# Point mutations in a minibinder designed against a cytotoxin

The starting design is a largely helical, 92-residue minibinder that lays its fourth helix against the target, a cytotoxin. Every structure and binding outcome described here is computed rather than measured.

Target sequence: MKIYYSQLFKEKVNKLPPDVKKILKKKLELLLQNPYHPSLRTKKIQGTKDIFETSITMGIRLTWQYKEDGIILRNIGEHDKTLKNP

Starting binder sequence: NEEEEEEEENKSAEELKKLIEEKEKQLEDLKEKVEKKDSKEYKEEWENLDKQLKAIRKKVKKVKSPLELALVNISFFFFKLELNDLAKKLAQ

Backbone model:
């Protein structure tokens, strides 16, 4: 399994507060082990081609997608804005 | 014997994980030092940590488990972000 990072994801992560970055790291580790873990609240985003939404904090969402050999992290940020550009 | 290979690989991956956790703690300590005091004094400590992480990264190539490799990749993604942020503070 490989992990890929979109340019948008990298730019957004760089601007996150330090405490959110720590939570993100732990949530990403959990996502790799079990994407269906209840704390992640992973859902398929309706109207998209297999893009998933995962909760990082109460207001911060991660979007990601399966690739043939792993996953790509697509976008991260505020719930409404992230789901408008997943 | 596949069971013996898995045990050796698991021990090597566990040792690597512990080493990474140690470097994560060292990085957090450095971040606190840089925030509290004149950052110029910690440039050598930053350089040493950067060199050590590059050396650890070379050991990662020997990890055969795809999951363990992906977990290590996440750790190094965050190392790079935080080292770059510290480098900017040290240049100020």
């Amino acid at each position: 399994m490989k992990i890929y990072y979109s340019q948008l994801f990298k730019e957004k992560v760089n601007k996150l507060p330090p405490d959110v970055k720590k939570i993100l790291k732990k949530k990403l580790e959990l996502l790799l082990q079990n994407p269906y873990h209840p704390s992640l609240r992973t859902k398929k985003i309706q109207g998209t081609k297999d893009i998933f939404e995962t909760s990082i904090t109460m207001g911060i969402r991660l979007t990601w997608q399966y690739k043939e050999d792993g996953i790509i992290l697509r976008n991260i940020g505020e719930h409404d804005k992230t789901l408008k550009n997943p | 014997n596949e069971e013996e290979e898995e045990e050796e690989e698991n021990k090597s991956a566990e040792e690597l994980k512990k080493l990474i956790e140690e470097k994560e703690k060292q990085l957090e300590d450095l971040k606190e030092k840089v925030e509290k005091k004149d950052s110029k004094e910690y440039k050598e400590e930053w350089e040493n940590l950067d060199k050590q992480l590059k050396a650890i990264r070379k050991k990662v190539k020997k990890v055969k488990s795809p999951l363990e490799l992906a977990l290590v990749n996440i750790s190094f993604f965050f190392f790079k972000l935080e080292l770059n942020d510290l480098a900017k503070k040290l240049a100020q």

Along that helix, binder residues Leu67, Leu71, Ile74, Phe77, Phe78 and Leu81 cover a surface that includes the target's Ile3, Phe9, Val13, Leu24, Leu28 and Leu32. Binder Asn73 hydrogen-bonds to target Tyr5. From the second helix, binder Glu24 and Glu28 form salt bridges with target Lys25 and Lys22, respectively. Each trial mutates the incumbent, the best design so far.

1. Lysine goes in place of binder Glu47, a third-helix residue with no lasting target contact. This form is predicted to perform worse than the incumbent. The lysine does not engage the target either, so contacts do not explain the loss.

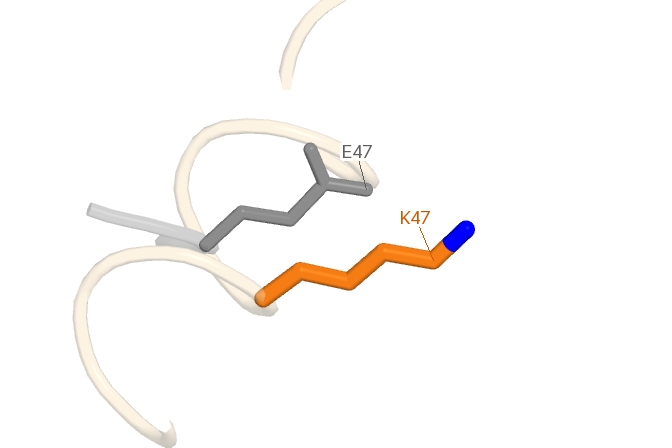
Lysine (orange) in place of binder Glu47 (gray), with no target residue (blue in close-ups) near enough to draw. The close-ups each come from a single predicted structure, whose polar contacts are dashed; the text follows the consensus of the predictions, so the two can differ.

2. Histidine goes in place of binder Asn73, which rests on target Ile3 and hydrogen-bonds to target Tyr5. With this mutation, predicted binding goes down. Histidine only grazes both residues, suggesting that its ring fits poorly where the smaller amide sits.

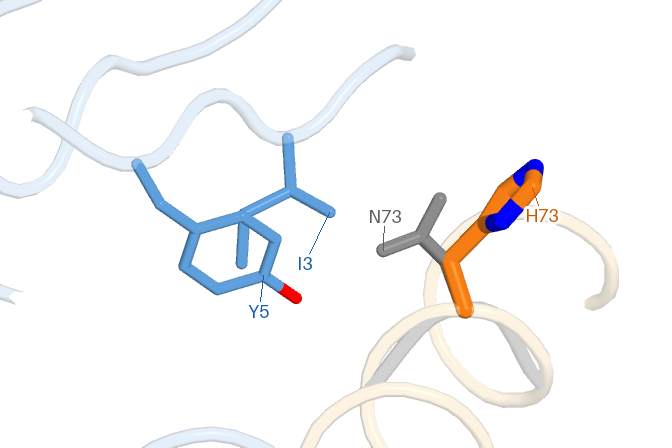
Histidine in place of binder Asn73, with target Ile3 and Tyr5.

3. Methionine goes in place of binder Phe78, which lies against target Lys21, Leu24, Lys25 and Leu28. The mutation is a large loss for predicted binding. Methionine reaches target Val13, Lys21 and Leu24 but not Lys25 or Leu28, and binder Asn73 loses its contacts. A slim, flexible chain probably cannot fill the space as the broad ring does.

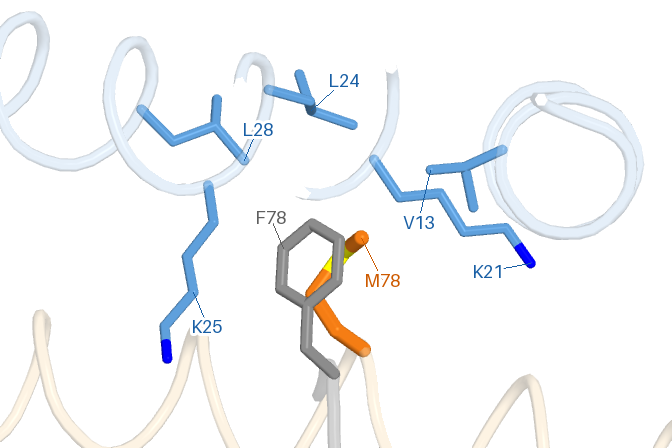
Methionine in place of binder Phe78, with target Val13, Lys21, Leu24, Lys25 and Leu28.

4. Glutamate goes in place of binder Ser75, which brushes target Lys25 and Glu29 from the fourth helix. The variant is predicted to bind better and becomes the incumbent. Glutamate lies against target Lys25, where its length and negative charge plausibly help. Elsewhere, binder Glu7 gains contacts with target Lys67 and Ile72, and binder Glu8 gains a backbone hydrogen bond to target Tyr5. Binder Glu24 loses its salt bridge and Asn73 its contacts, so the gain may reflect a wider rearrangement.

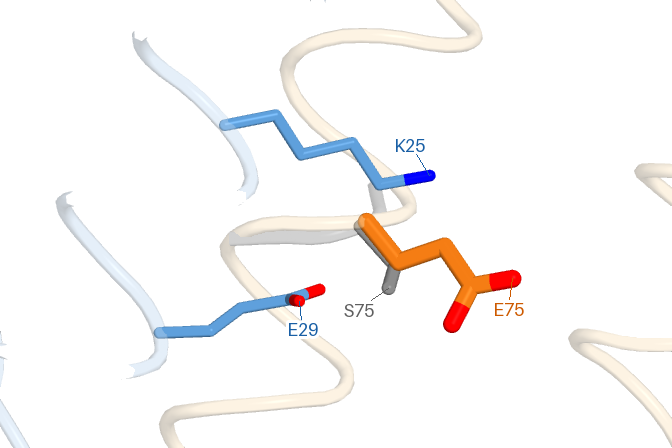
Glutamate in place of binder Ser75, with target Lys25 and Glu29.

5. Leucine goes in place of binder Ile74, which touches target Ile3, Leu28 and Leu32. In the predictions, this form performs on a par with the incumbent, which stays. Leucine trades target Ile3 for Glu29, and binder Phe78 loses target Lys21. Similar hydrophobic bulk appears to be enough.

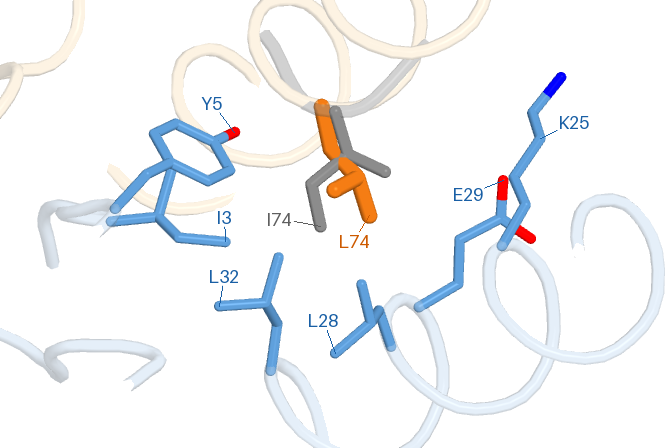
Leucine in place of binder Ile74, with target Ile3, Leu28, Glu29 and Leu32.

6. Lysine goes in place of binder Ala55, a third-helix residue without a regular target partner. Predicted binding stays flat, and the mutation is dropped. Lysine finds no partner either, consistent with a tolerant site outside the interface.

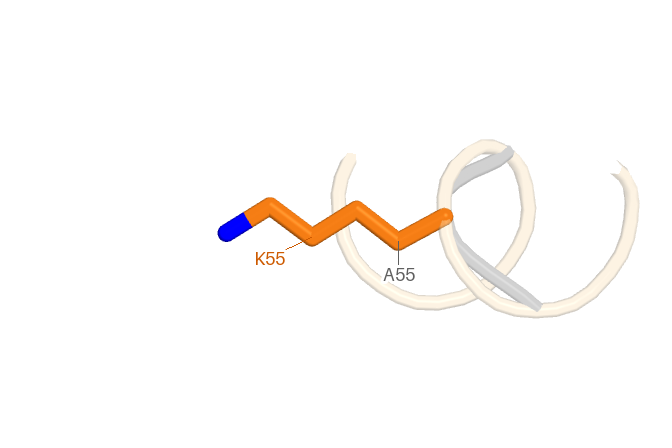
Lysine in place of binder Ala55, with no target residue in range.

7. Aspartate goes in place of binder Glu75, which leans on target Lys25. The mutation is neutral for computed binding, so glutamate stays. Aspartate forms a salt bridge with that lysine but sits near the negative charge of target Glu29. Attraction and repulsion may roughly cancel.

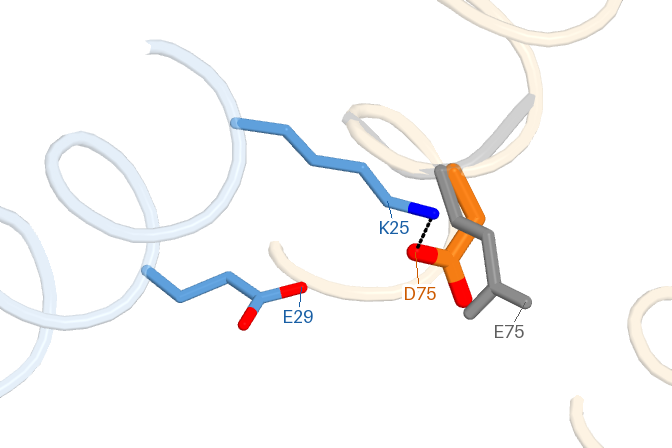
Aspartate in place of binder Glu75, with target Lys25 and Glu29.

8. Aspartate goes in place of Glu7, on the binder's N-terminal strand, which forms a salt bridge with target Lys67 and touches target Ile72. The variant is predicted to bind about as well and is not kept. The shorter chain retains the isoleucine contact but loses the bridge, which therefore seems to contribute little.

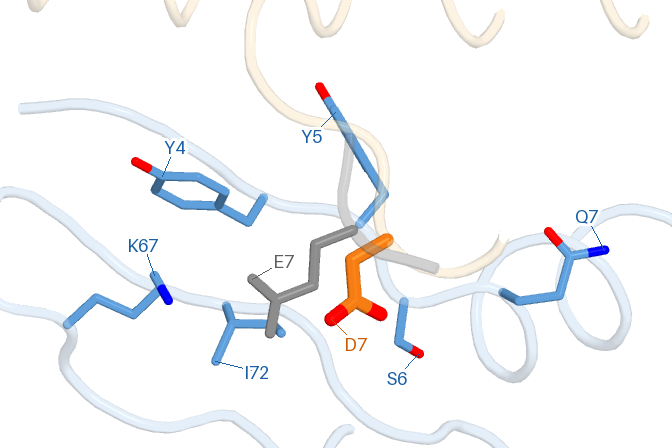
Aspartate in place of binder Glu7, with target Tyr4 through Gln7, Lys67 and Ile72.

9. Glycine goes in place of binder Glu9, a strand residue that touches target Lys2 and Tyr4 and pairs its charge with the lysine. This form is modelled as level with the incumbent, which stays. Glycine only skims target Ile3 and Tyr5, while binder Glu7 loses its contacts and Glu8 its backbone hydrogen bond. New contacts, binder Glu6 with target Tyr4 and binder Phe77 with target Val13, may compensate.

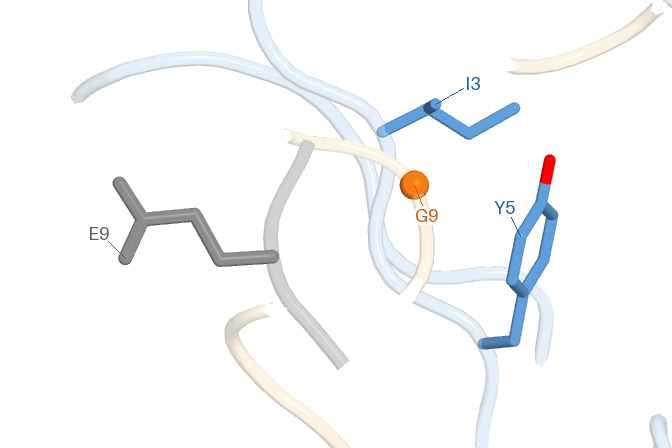
Glycine in place of binder Glu9, with target Ile3 and Tyr5 and the old binder overlaid on the new pose.

10. Glycine goes in place of Glu6, in the binder's first helix, whose backbone hydrogen-bonds to that of target Gln7. Expected binding holds level, and the incumbent stands. Glycine makes only glancing contact with target Tyr5, Ser6 and Gln7, so neither the side chain nor the hydrogen bond appears essential.

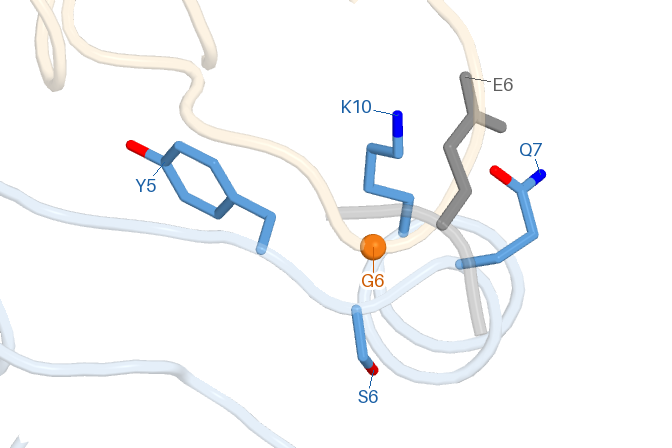
Glycine in place of binder Glu6, with target Tyr5, Ser6, Gln7 and Lys10.

11. Tryptophan goes in place of binder Leu67, which sits against target Leu32 and Gln33. The mutation is a loss for predicted binding. Tryptophan keeps both partners, but binder Leu71 loses target Leu32. The bulky ring may disturb the fit of this neighbour one helical turn away.

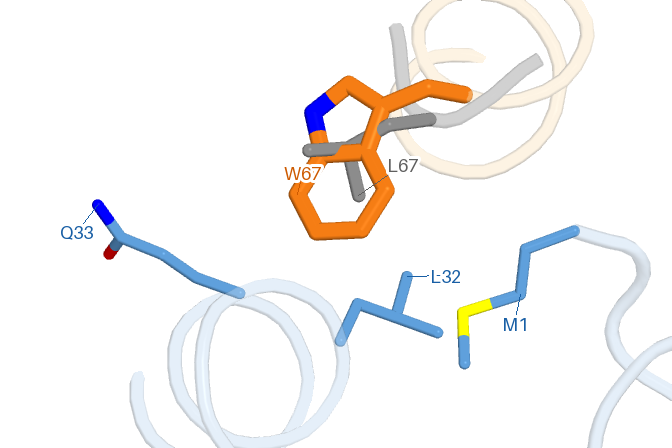
Tryptophan in place of binder Leu67, with target Met1, Leu32 and Gln33.

12. Tyrosine goes in place of binder Glu7, the strand residue that contacts target Lys67 and Ile72. The variant is predicted to bind better and becomes the incumbent. Tyrosine gives up the salt bridge but spreads across target Tyr4, Tyr5, Ser6 and Ile72, and hydrogen-bonds to target Arg74. Binder Ala70, Ile74 and Phe77 gain target Ile3, Tyr5 and Val13, respectively, although Ile74 loses target Leu32. A ring with a polar tip probably covers this patch better than either acidic side chain.

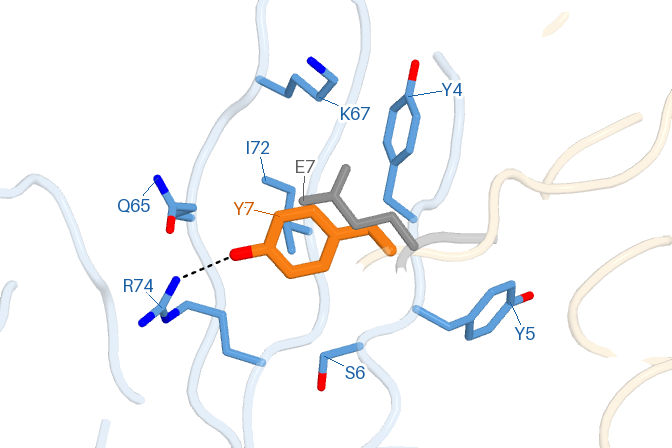
Tyrosine in place of binder Glu7, with target Tyr4, Tyr5, Ser6, Lys67, Ile72 and Arg74.

13. Glycine goes in place of binder Glu8, which pairs its backbone with target Tyr5 and its charge with target Lys10. This form is computed to perform worse than the incumbent. Glycine keeps only faint contacts, binder Glu9 loses target Lys2, and binder Asn10 loses its backbone hydrogen bond to target Ile3. Glycine's flexibility likely loosens the strand, outweighing new contacts made by binder Ile74 and Leu81.

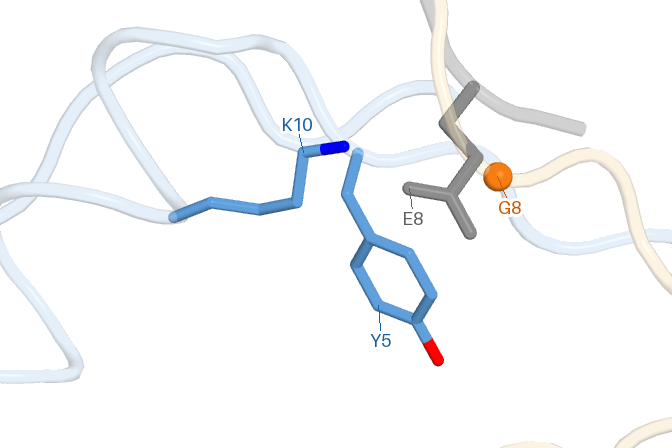
Glycine in place of binder Glu8, with target Tyr5 and Lys10.

14. Glutamate goes in place of binder Phe78, now nestled among target Val13, Lys21, Leu24, Lys25 and Leu28. With this mutation, predicted binding falls sharply. The variant cannot be placed reliably on the target, so its contacts are unknown. Despite the nearby lysines, this site probably needs a broad nonpolar group rather than a charge.

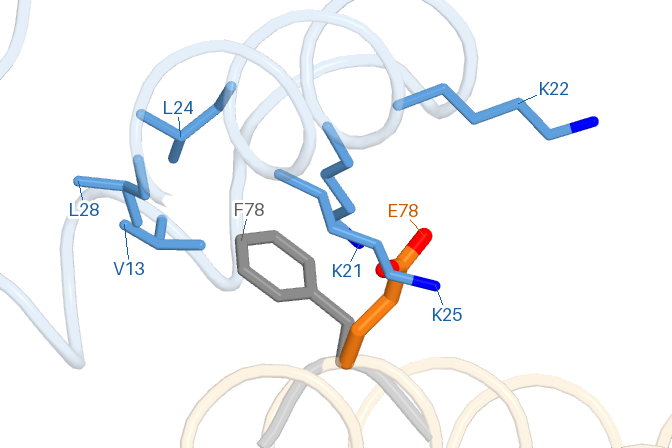
Glutamate in place of binder Phe78, overlaid on the earlier pose, with target Val13, Lys21, Leu24, Lys25 and Leu28.

15. Glutamate goes in place of binder Asp29, a second-helix residue with no persistent target contact. The mutation makes little difference to predicted binding and is not kept. Glutamate preserves the charge and also stays off the interface, which probably explains the tie.

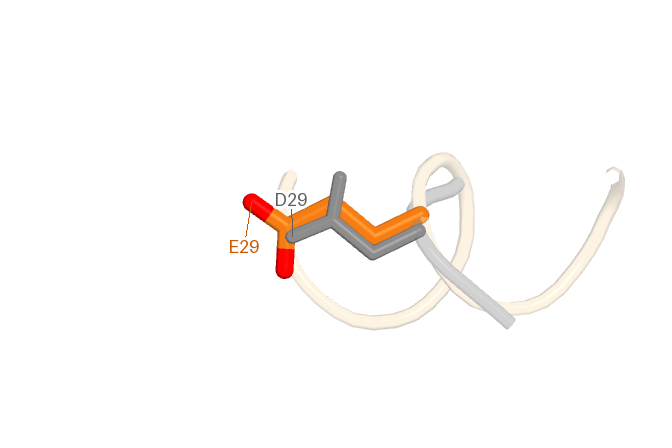
Glutamate in place of binder Asp29, with no target residue in range.

16. Glutamate goes in place of binder Gln52, a third-helix residue with no persistent target contact. The variant is predicted to bind far worse. Glutamate has no target partner either, yet binder Tyr7 loses target Tyr4, Tyr5 and Ser6, while binder Glu24 and Ile74 gain contacts. The poorer seating of Tyr7 may contribute, but the contacts do not show how the mutation causes it.

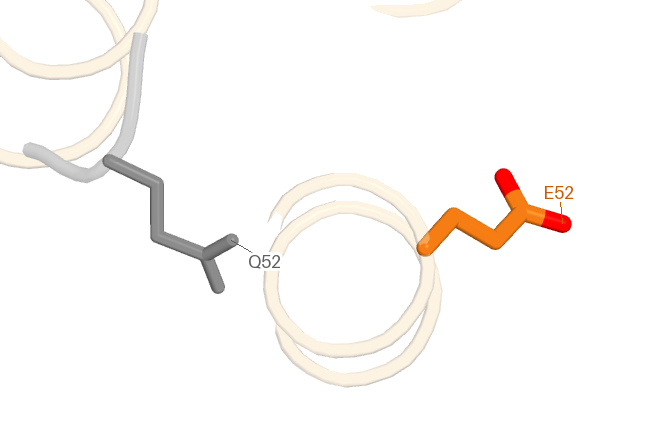
Glutamate in place of binder Gln52, with the old binder overlaid on the new pose and no target residue in range.

17. Glutamate goes in place of binder Ile74, which now touches target Ile3, Tyr5 and Leu28. This form is predicted to perform far worse than the incumbent. Glutamate meets target Lys25 and Leu28 and approaches target Glu29. Binder Glu75 loses target Lys25, and binder Phe78 loses target Val13 and Lys21. Placing a charge on a hydrophobic patch, beside a like charge, probably unsettles the helix's fit.

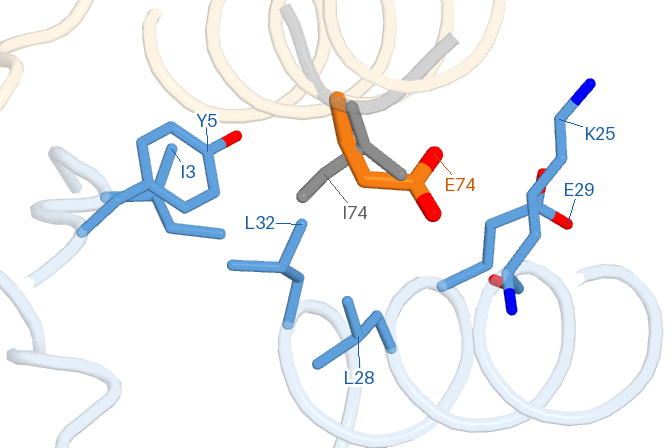
Glutamate in place of binder Ile74, with target Ile3, Tyr5, Lys25, Leu28 and Glu29.

The best design overall comes from trial 12 and carries glutamate in place of Ser75 and tyrosine in place of Glu7. It is predicted to bind far better than the starting design, and its interface is modelled with confidence.

Final binder sequence: NEEEEEYEENKSAEELKKLIEEKEKQLEDLKEKVEKKDSKEYKEEWENLDKQLKAIRKKVKKVKSPLELALVNIEFFFFKLELNDLAKKLAQ

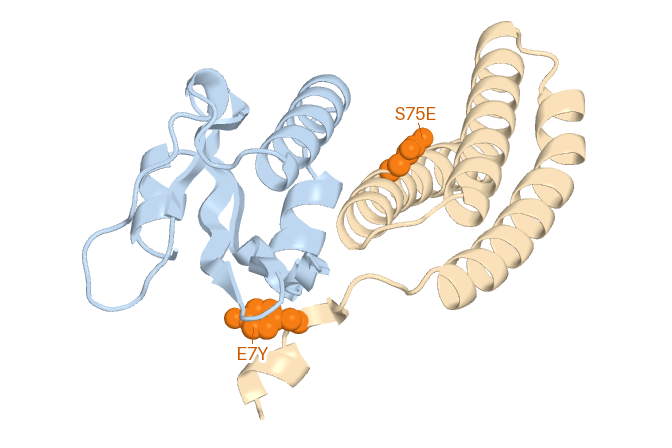
The final complex, with the target pale blue, the binder pale orange, and the side chains of binder Tyr7 and Glu75 as orange spheres.

Against this target, the predictions favor a hydrophobic helix face paired with a short strand. On the binder's helix, position 78 does best with phenylalanine among the residues tried, position 74 accepts isoleucine or leucine, and position 67 prefers leucine to tryptophan. Binder Ala70, Leu71, Phe77 and Leu81 complete the face but are untested. Acidic residues suit its rim, where glutamate or aspartate at binder position 75 meets target Lys25, and binder Asp85 pairs with target Lys21.

Along the strand, the predictions favor tyrosine at binder position 7, reaching target Tyr4, Ile72 and Arg74, with backbone hydrogen bonds from binder Glu8 and Asn10 to target Tyr5 and Ile3. They disfavor negative charge at binder positions 74 and 78, methionine at 78, histidine at 73 and glycine at 8. They also disfavor lysine at binder position 47 and glutamate at 52, so a charge change outside the interface cannot be assumed harmless.